Tuning a helical minibinder against an Alkalihalobacillus phosphatase

The target is a phosphatase from Alkalihalobacillus, with this sequence: MSKTHILFICTGNTCRSPLAEILLKEKAGSQFDVQSAGIYAFPGSPASAGTTEVLEKRNLKADEHLSQALTLDLVDWADVVLTMTESHRQQLISQYPEHEIKTYSLTSFVEEVGDISDPFGGPVEVYEQTAQQLEYLLHKLIKKLT

The starting design is a 91-residue minibinder: GEEGLSEEEKRREKFYALIELANSMLDEILDVKYKGNDPDGEKRREAIRRMLEVLEEALEAFEELPLSEFEEYVKREAREYKRFVRELMRR

The two are predicted to dock like this:
Amino acid sequence: MSKTHILFICTGNTCRSPLAEILLKEKAGSQFDVQSAGIYAFPGSPASAGTTEVLEKRNLKADEHLSQALTLDLVDWADVVLTMTESHRQQLISQYPEHEIKTYSLTSFVEEVGDISDPFGGPVEVYEQTAQQLEYLLHKLIKKLT
Amino acid sequence: GEEGLSEEEKRREKFYALIELANSMLDEILDVKYKGNDPDGEKRREAIRRMLEVLEEALEAFEELPLSEFEEYVKREAREYKRFVRELMRR
């Protein structure tokens, strides 16, 4: 089976969605092609310091990440679009209603509740909690899609 | 101290820090819309006003700096981002 195309979405593509992208590439890059974008991303921003730090603790690098805005080409490329929150999902569907059927919040897609909260403004421990939450959800994602 | 960063370096750092803050504020604005504890829209409008002030301050930090071609693109995108946020007020 060819690789499944996964697109992770948050608002700015500097905190949560690049973290999800890099973690999934590490865990299952042989099975998935992975990108991330922001619904209202300011293009060209590096990953946040907190995201970079929690990835470095895992011996992963974020230094090549630059934020990108969500585009129709990215949504078309994706087999599944996975948002960090339900609010992100609703905003995406508002922009691209024809892609509603492939767009889910990550938590609901793997039959969990809640949202992946924005760690911005918190200490590194909050980013670490976010990374651990993502690792749990991505484990379930991999099992669901493989 | 002041010897650690030039005035230009401080302004570039300020720009990106304010953009990151603006992204976080937009995330809050989206959550208020869908979580619905804002019966007259006043919390949403205030959040938008604050975000517009942050974006204006970010653009001011880049004002009159010698910008690279990539930074000129980034500045144009920040102006478009501010225009988009202003349109949210009309909704």

The site on the target is mostly loops. One carries T11, G12 and T14 and leads into a helix at C15 and R16. Another runs from I39 to S48 and includes the aromatic Y40 and F42, while a third holds the acidic D115 and D118, followed by P119, F120 and G121. A helix bearing S87, H88, Q90, Q91 and S94 adds a polar edge.

Every structure and outcome here is computed, with a prediction standing in for a lab measurement. Each variant is built on the working design, the best so far, and compared with it. We begin with a binder that the prediction cannot place on the target with confidence.

1. I19V+E20K underperforms in silico. These neighboring substitutions in the binder's first helix shorten a hydrophobic side chain and turn an acid into a base. The placement is uncertain both before and after, so there are no trustworthy contacts to explain the drop. The starting design stays.

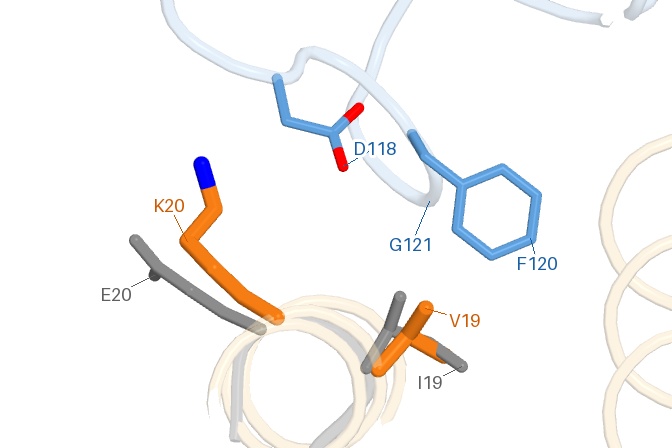
I19V+E20K near target D118, F120 and G121, with the old binder laid onto the new pose, old side chains in gray, new ones in orange and target residues in blue. Throughout, dashed lines are the polar contacts of just the one model drawn; the text counts only contacts that most of the models share.

2. With I19F, computed binding goes down. An aromatic ring offers more surface than isoleucine but also needs more room. The binder still has no reliable position on the target, leaving the cause open, and I19 is retained.

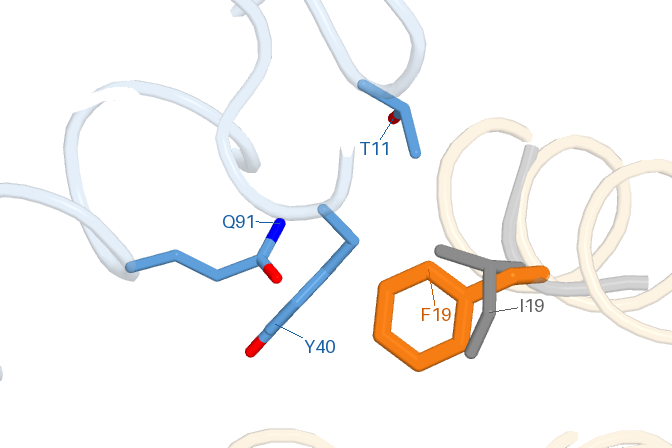
I19F near target T11, Y40 and Q91, with the old binder laid onto the new pose.

3. R44E+R76E outperforms the starting design in silico by a large margin. The binder now takes up a defined pose, yet neither glutamate, in its second and third helices respectively, makes lasting contact with the target. The benefit is presumably indirect: two charge reversals could alter how the helices sit together or which face meets the target. Their shares cannot be separated, and both enter the working design.

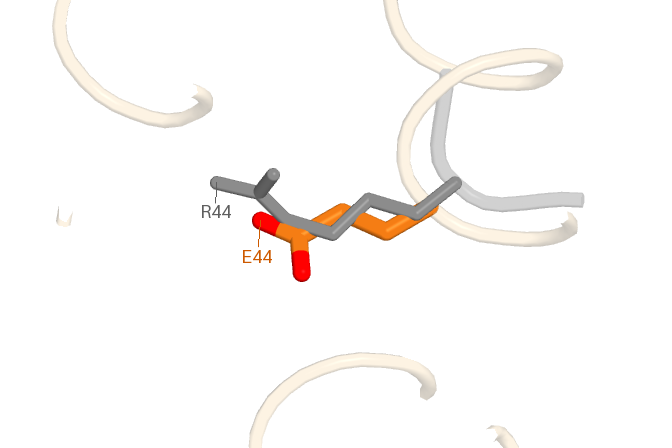
R44E, with no target residue close enough to draw.

4. Computed binding goes down with Y34F+K75A. The binder's Y34, in the first helix, lies against target S87, Q90 and Q91 and hydrogen-bonds to Q91. Phenylalanine keeps the ring contacts but has no hydroxyl, and the bond disappears. Binder position 75 is off the interface with either side chain. Elsewhere, binder L26 meets target Y40, which loses a backbone hydrogen bond involving binder Y81. The drop cannot be assigned to either substitution, and both are discarded.

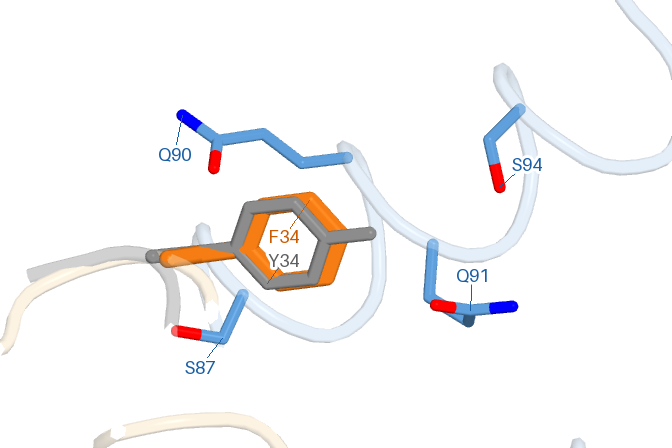
Y34F beside target S87, Q90, Q91 and S94.

5. I19A+L21Y underperforms the working design in silico. In the binder's first helix, residue 19 still touches target F42 and residue 21 still touches target F120, but the surroundings shift. Binder L26 and L30 gain contact with target Y40, and binder K33 bonds to target Q91. Meanwhile, binder V74 and E77 leave target F42, and the backbone bond between binder Y81 and target Y40 goes. Alanine may cover F42 too thinly, or tyrosine may fit poorly against F120. Neither is kept.

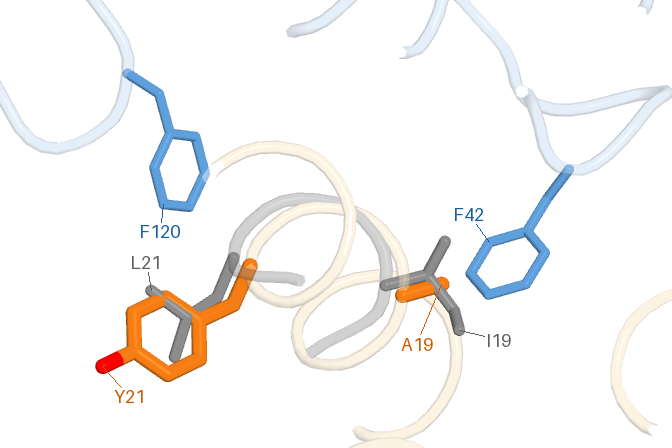
I19A+L21Y with target F42 and F120.

6. K33L+E80D sends computed binding down. The binder's K33 only grazes target Q91, and its E80, in the third helix, only grazes target Y40. Both replacements are shorter, and both fall out of contact. Lost reach is a possible cause, though such faint contacts make a thin explanation. The working design is unchanged.

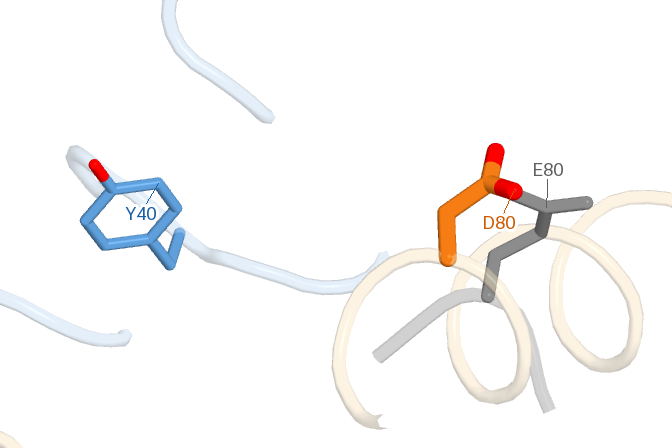
E80D near target Y40.

7. For S24I+E77D, computed binding goes down sharply. The binder's S24, in the first helix, had been hydrogen-bonding to target D118 while nestling against F120, and its E77 had rested on target F42 and P43. With the substitutions, the prediction can no longer settle on a pose. Isoleucine plausibly crowds a spot suited to a small hydroxyl, although the shorter aspartate could contribute too. The pair is dropped.

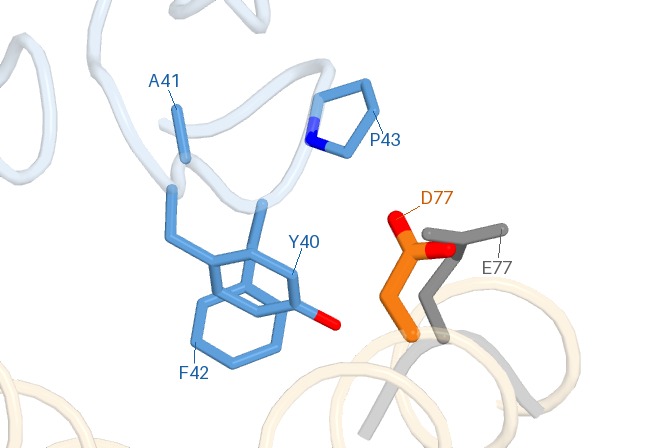
E77D near target Y40, A41, F42 and P43.

8. E20K+E80Q leaves computed binding about level. The binder's E20 had lain against target S48 and F120, with its E80 brushing target Y40, and neither replacement holds a contact. The binder also adopts a different pose, so this tie compares two arrangements and says little about either side chain in the original one. The working design keeps both glutamates.

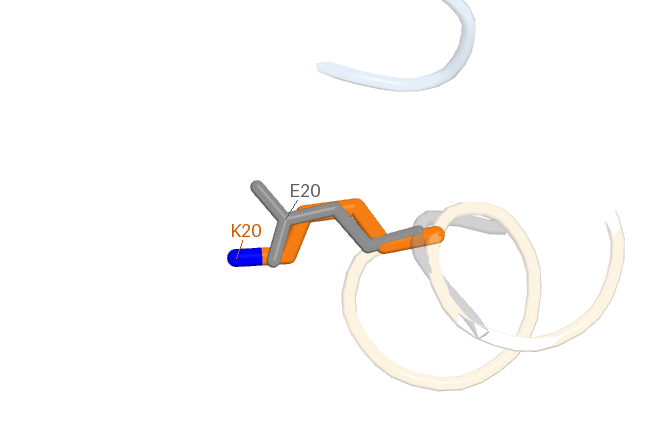
E20K, with the old binder laid onto the new pose and no target residue close enough to draw.

9. Computed binding goes up with E56A+R83E. These positions, in the binder's second and third helices, stay clear of the target before and after. The contacts change elsewhere: binder Y16 settles onto target S45 and P46, and binder L26 onto target Y40. The backbone bond between binder Y81 and target Y40 is lost, as in variants 4 and 5, so it appears dispensable. A small reseating of the first helix may account for the gain. Both substitutions are carried forward.

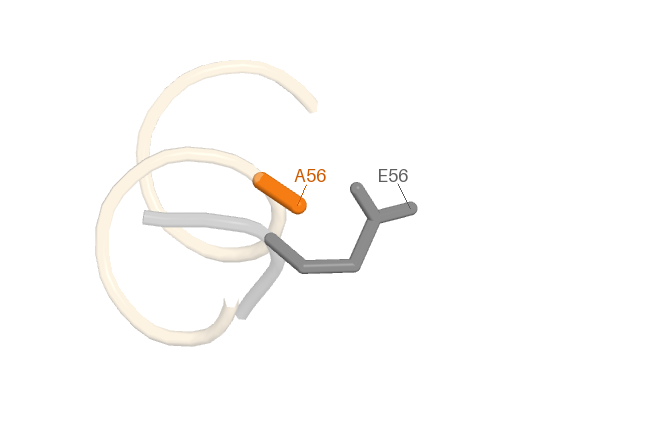
E56A, with no target residue close enough to draw.

10. A61K, on its own, strongly outperforms the working design in silico. Neither alanine nor lysine at this second-helix position engages the target, but the interface rearranges. Binder E20 gains a hydrogen bond to target T14, while binder K75 and A78 come to rest on target G121 and F120, respectively. In exchange, binder L21 leaves target F120, V74 leaves target F42 and E77 leaves target P43. The third helix seems to shift toward the target's F120 loop, though the contacts do not reveal how the lysine causes this. A61K joins the working design.

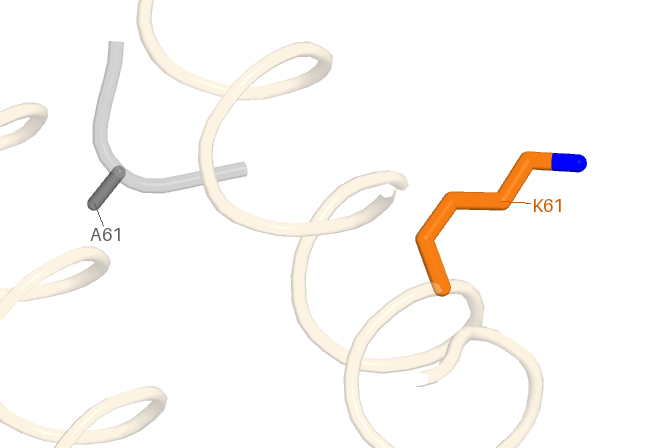
A61K, with the old binder laid onto the new pose and no target residue close enough to draw.

11. A17L makes no real difference to computed binding. The longer side chain lets this position in the binder's first helix just reach target F120, while the hydrogen bond from binder E20 to target T14 disappears. The changes may cancel, or both may be minor. A17 stays.

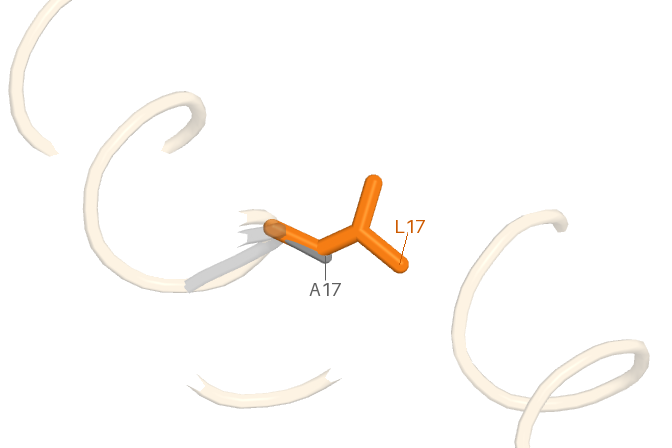
A17L, with no target residue close enough to draw.

12. K35L+A78R underperforms in silico. Leucine gives up the salt bridge between binder K35 and target D115 and merely skims target S87. The arginine keeps binder position 78 against target F120 and forms a salt bridge with target D118. However, binder K82 loses its own salt bridge and backbone hydrogen bond to D118, and binder R79 no longer lies against target G121. The arginine seems to displace an existing partner, while the leucine leaves an acid unpaired. Either could be costly, and neither is adopted.

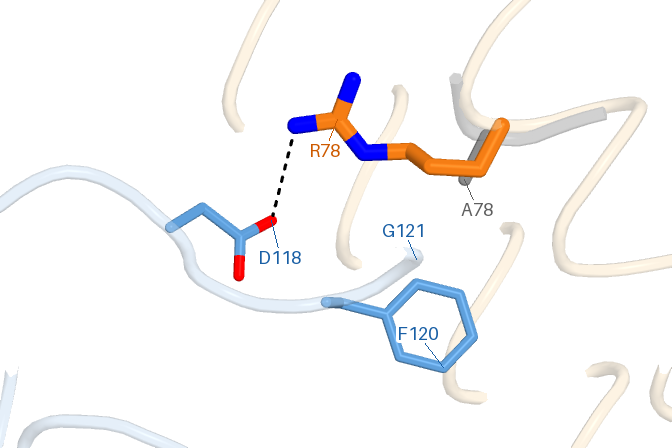
A78R beside target D118, F120 and G121.

13. Computed binding goes down steeply with E20R+R79I. Arginine at binder position 20 still touches target S48 and F120, but trades the hydrogen bond to target T14 for one to the backbone of P46. Binder R79 had rested on target G121 and bonded to its backbone, and isoleucine does neither. Binder L21 regains target F120, but binder K75 and A78 lose their contacts, and K82 loses its bond to the target's D118 backbone. Since the T14 bond vanished harmlessly in variant 11, the third helix's loosened hold is the likelier cause, although the substitutions are not tested apart. The working design stands.

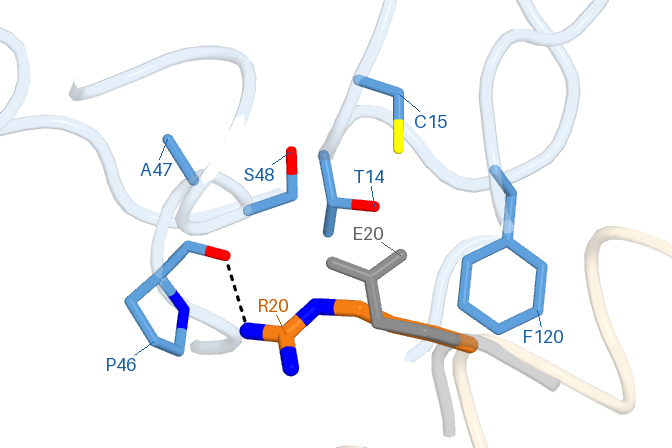
E20R among target T14, C15, P46, A47, S48 and F120.

14. V54T+K75R performs on a par with the working design in silico. Binder position 54, in the second helix, remains away from the target. Arginine at binder position 75 preserves the lysine's contact with target G121 and extends it to F120. Either long, basic side chain seems to suit this spot, and the variant is set aside.

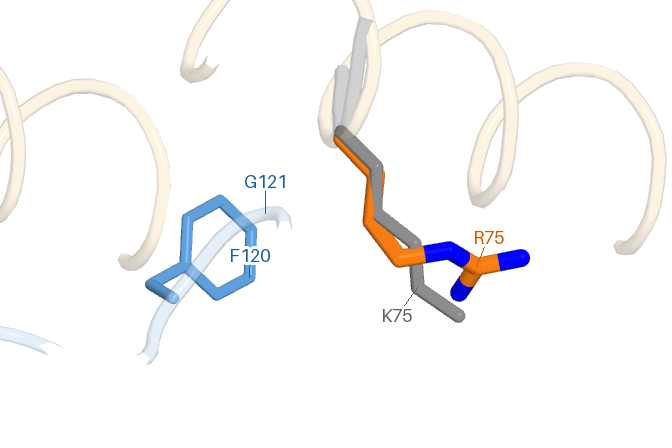
K75R beside target F120 and G121.

15. After G4D, computed binding is essentially unchanged. The position lies near the binder's N-terminus and engages the target as neither glycine nor aspartate, which fits the lack of effect. G4 remains.

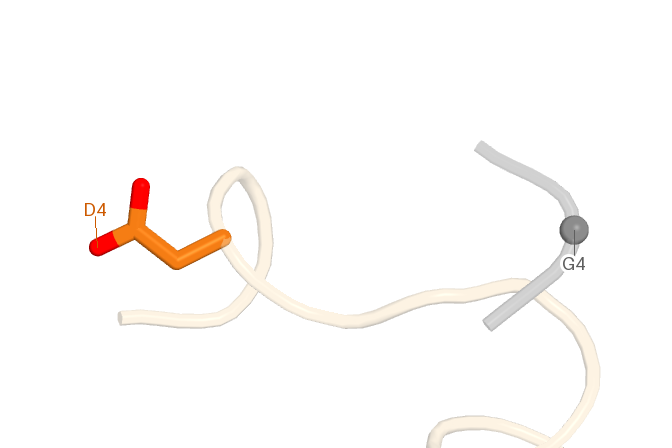
G4D, with the old binder laid onto the new pose and no target residue close enough to draw.

16. Y34F+V85I holds computed binding steady. Phenylalanine again keeps the contacts with target S87, Q90 and Q91 and forfeits the hydrogen bond to Q91, while binder position 85, in the third helix, stays off the interface. The hydroxyl therefore looks optional here. The drop in variant 4 may have come from K75A or from the earlier background. Neither substitution is carried forward.

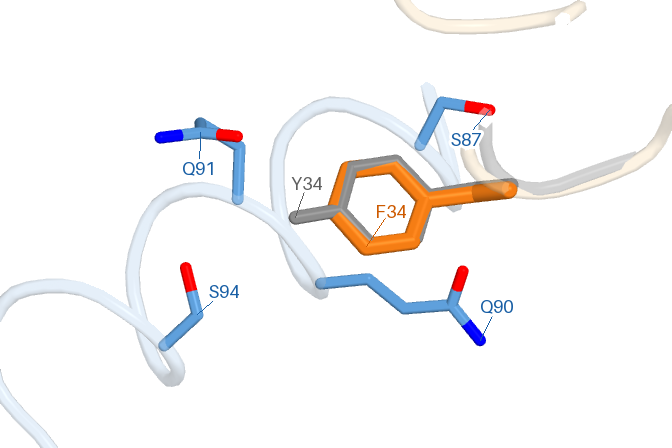
Y34F beside target S87, Q90, Q91 and S94.

17. Y16N neither outperforms nor underperforms in silico. The binder's tyrosine spans target S45 and P46, whereas the smaller asparagine touches only P46. A large ring is apparently unnecessary at this end of the interface, but with nothing gained, Y16 is retained.

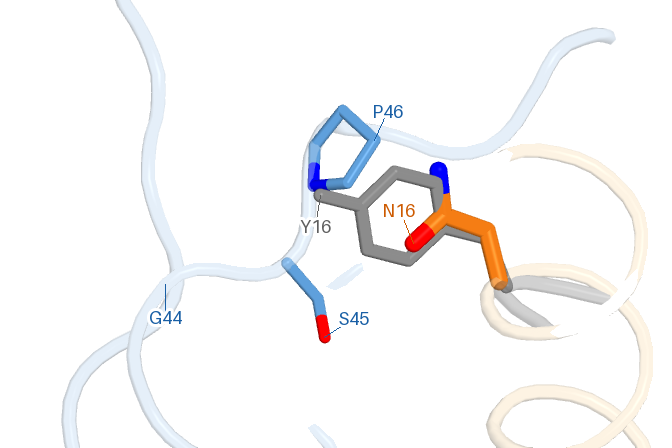
Y16N near target G44, S45 and P46.

18. With K33L alone, computed binding stays about the same. In the working design, binder K33 now hydrogen-bonds to target Q91, and leucine reduces that to a glancing touch. The bond seems to add little. This points to E80D as a suspect in variant 6, although the background has changed since then. K33 stays.

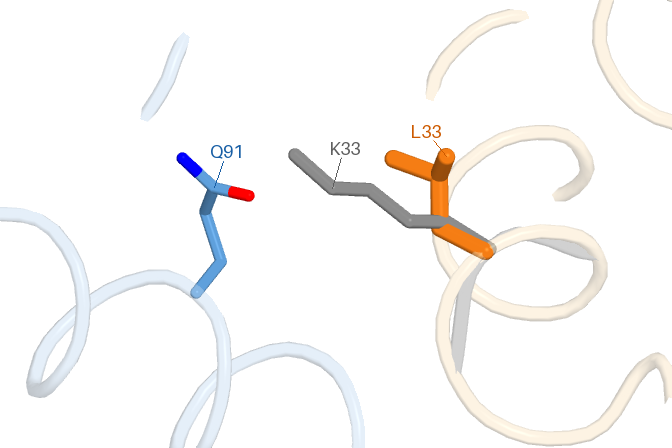
K33L near target Q91.

The best design overall is variant 10, which carries R44E+E56A+A61K+R76E+R83E: GEEGLSEEEKRREKFYALIELANSMLDEILDVKYKGNDPDGEKEREAIRRMLEVLAEALEKFEELPLSEFEEYVKEEAREYKEFVRELMRR

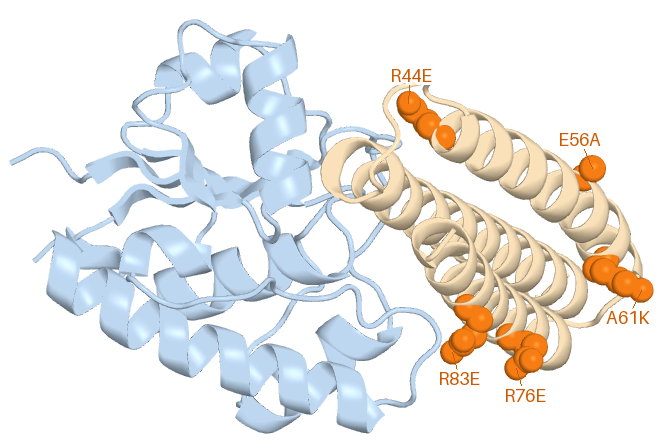
The whole final complex, with the target in pale blue, the binder in pale orange and side chains that differ from the start as orange spheres.

This design has a confidently predicted interface and far outperforms the start in silico. None of its substitutions steadily contacts the target, so they appear to help by positioning residues that were there all along. They also shift charge in both directions, which argues against a simple net-charge rule.

Along the binder's first helix, the predictions favor hydrophobic side chains against the target's aromatics, with F15 and I19 on target F42, and L26 and L30 on target Y40. Polar residues fill the middle. Binder S24 offers a small hydroxyl to target D118, N23 rests on target G12, and E20 lies against target S48 and F120. Binder D27 pairs with target R16 and bonds to T11 and H88, while binder D31 bonds to target S87. These two acids sit near target D118 and D115, respectively, and neither was varied, so their value is read from the structure alone.

Around the target's D115 to G121 loop, the favored pattern is long, basic side chains flanking a small one. Binder K35 pairs with target D115, and in the third helix K82 pairs with target D118, R79 bonds to the backbone of target G121, and lysine or arginine at 75 lies alongside. Binder A78 fits against target F120. The edges are more forgiving, with phenylalanine tolerated at binder position 34, asparagine at 16 and leucine at 33.

The predictions lean against resizing binder I19, adding bulk at 24 or 78, shortening E77, and replacing K35 or R79 with hydrophobic residues. Most of those warnings come from paired substitutions, so they are provisional, but the largest computed losses accompany changes that disturb the binder's hold on target D118, F120 and G121.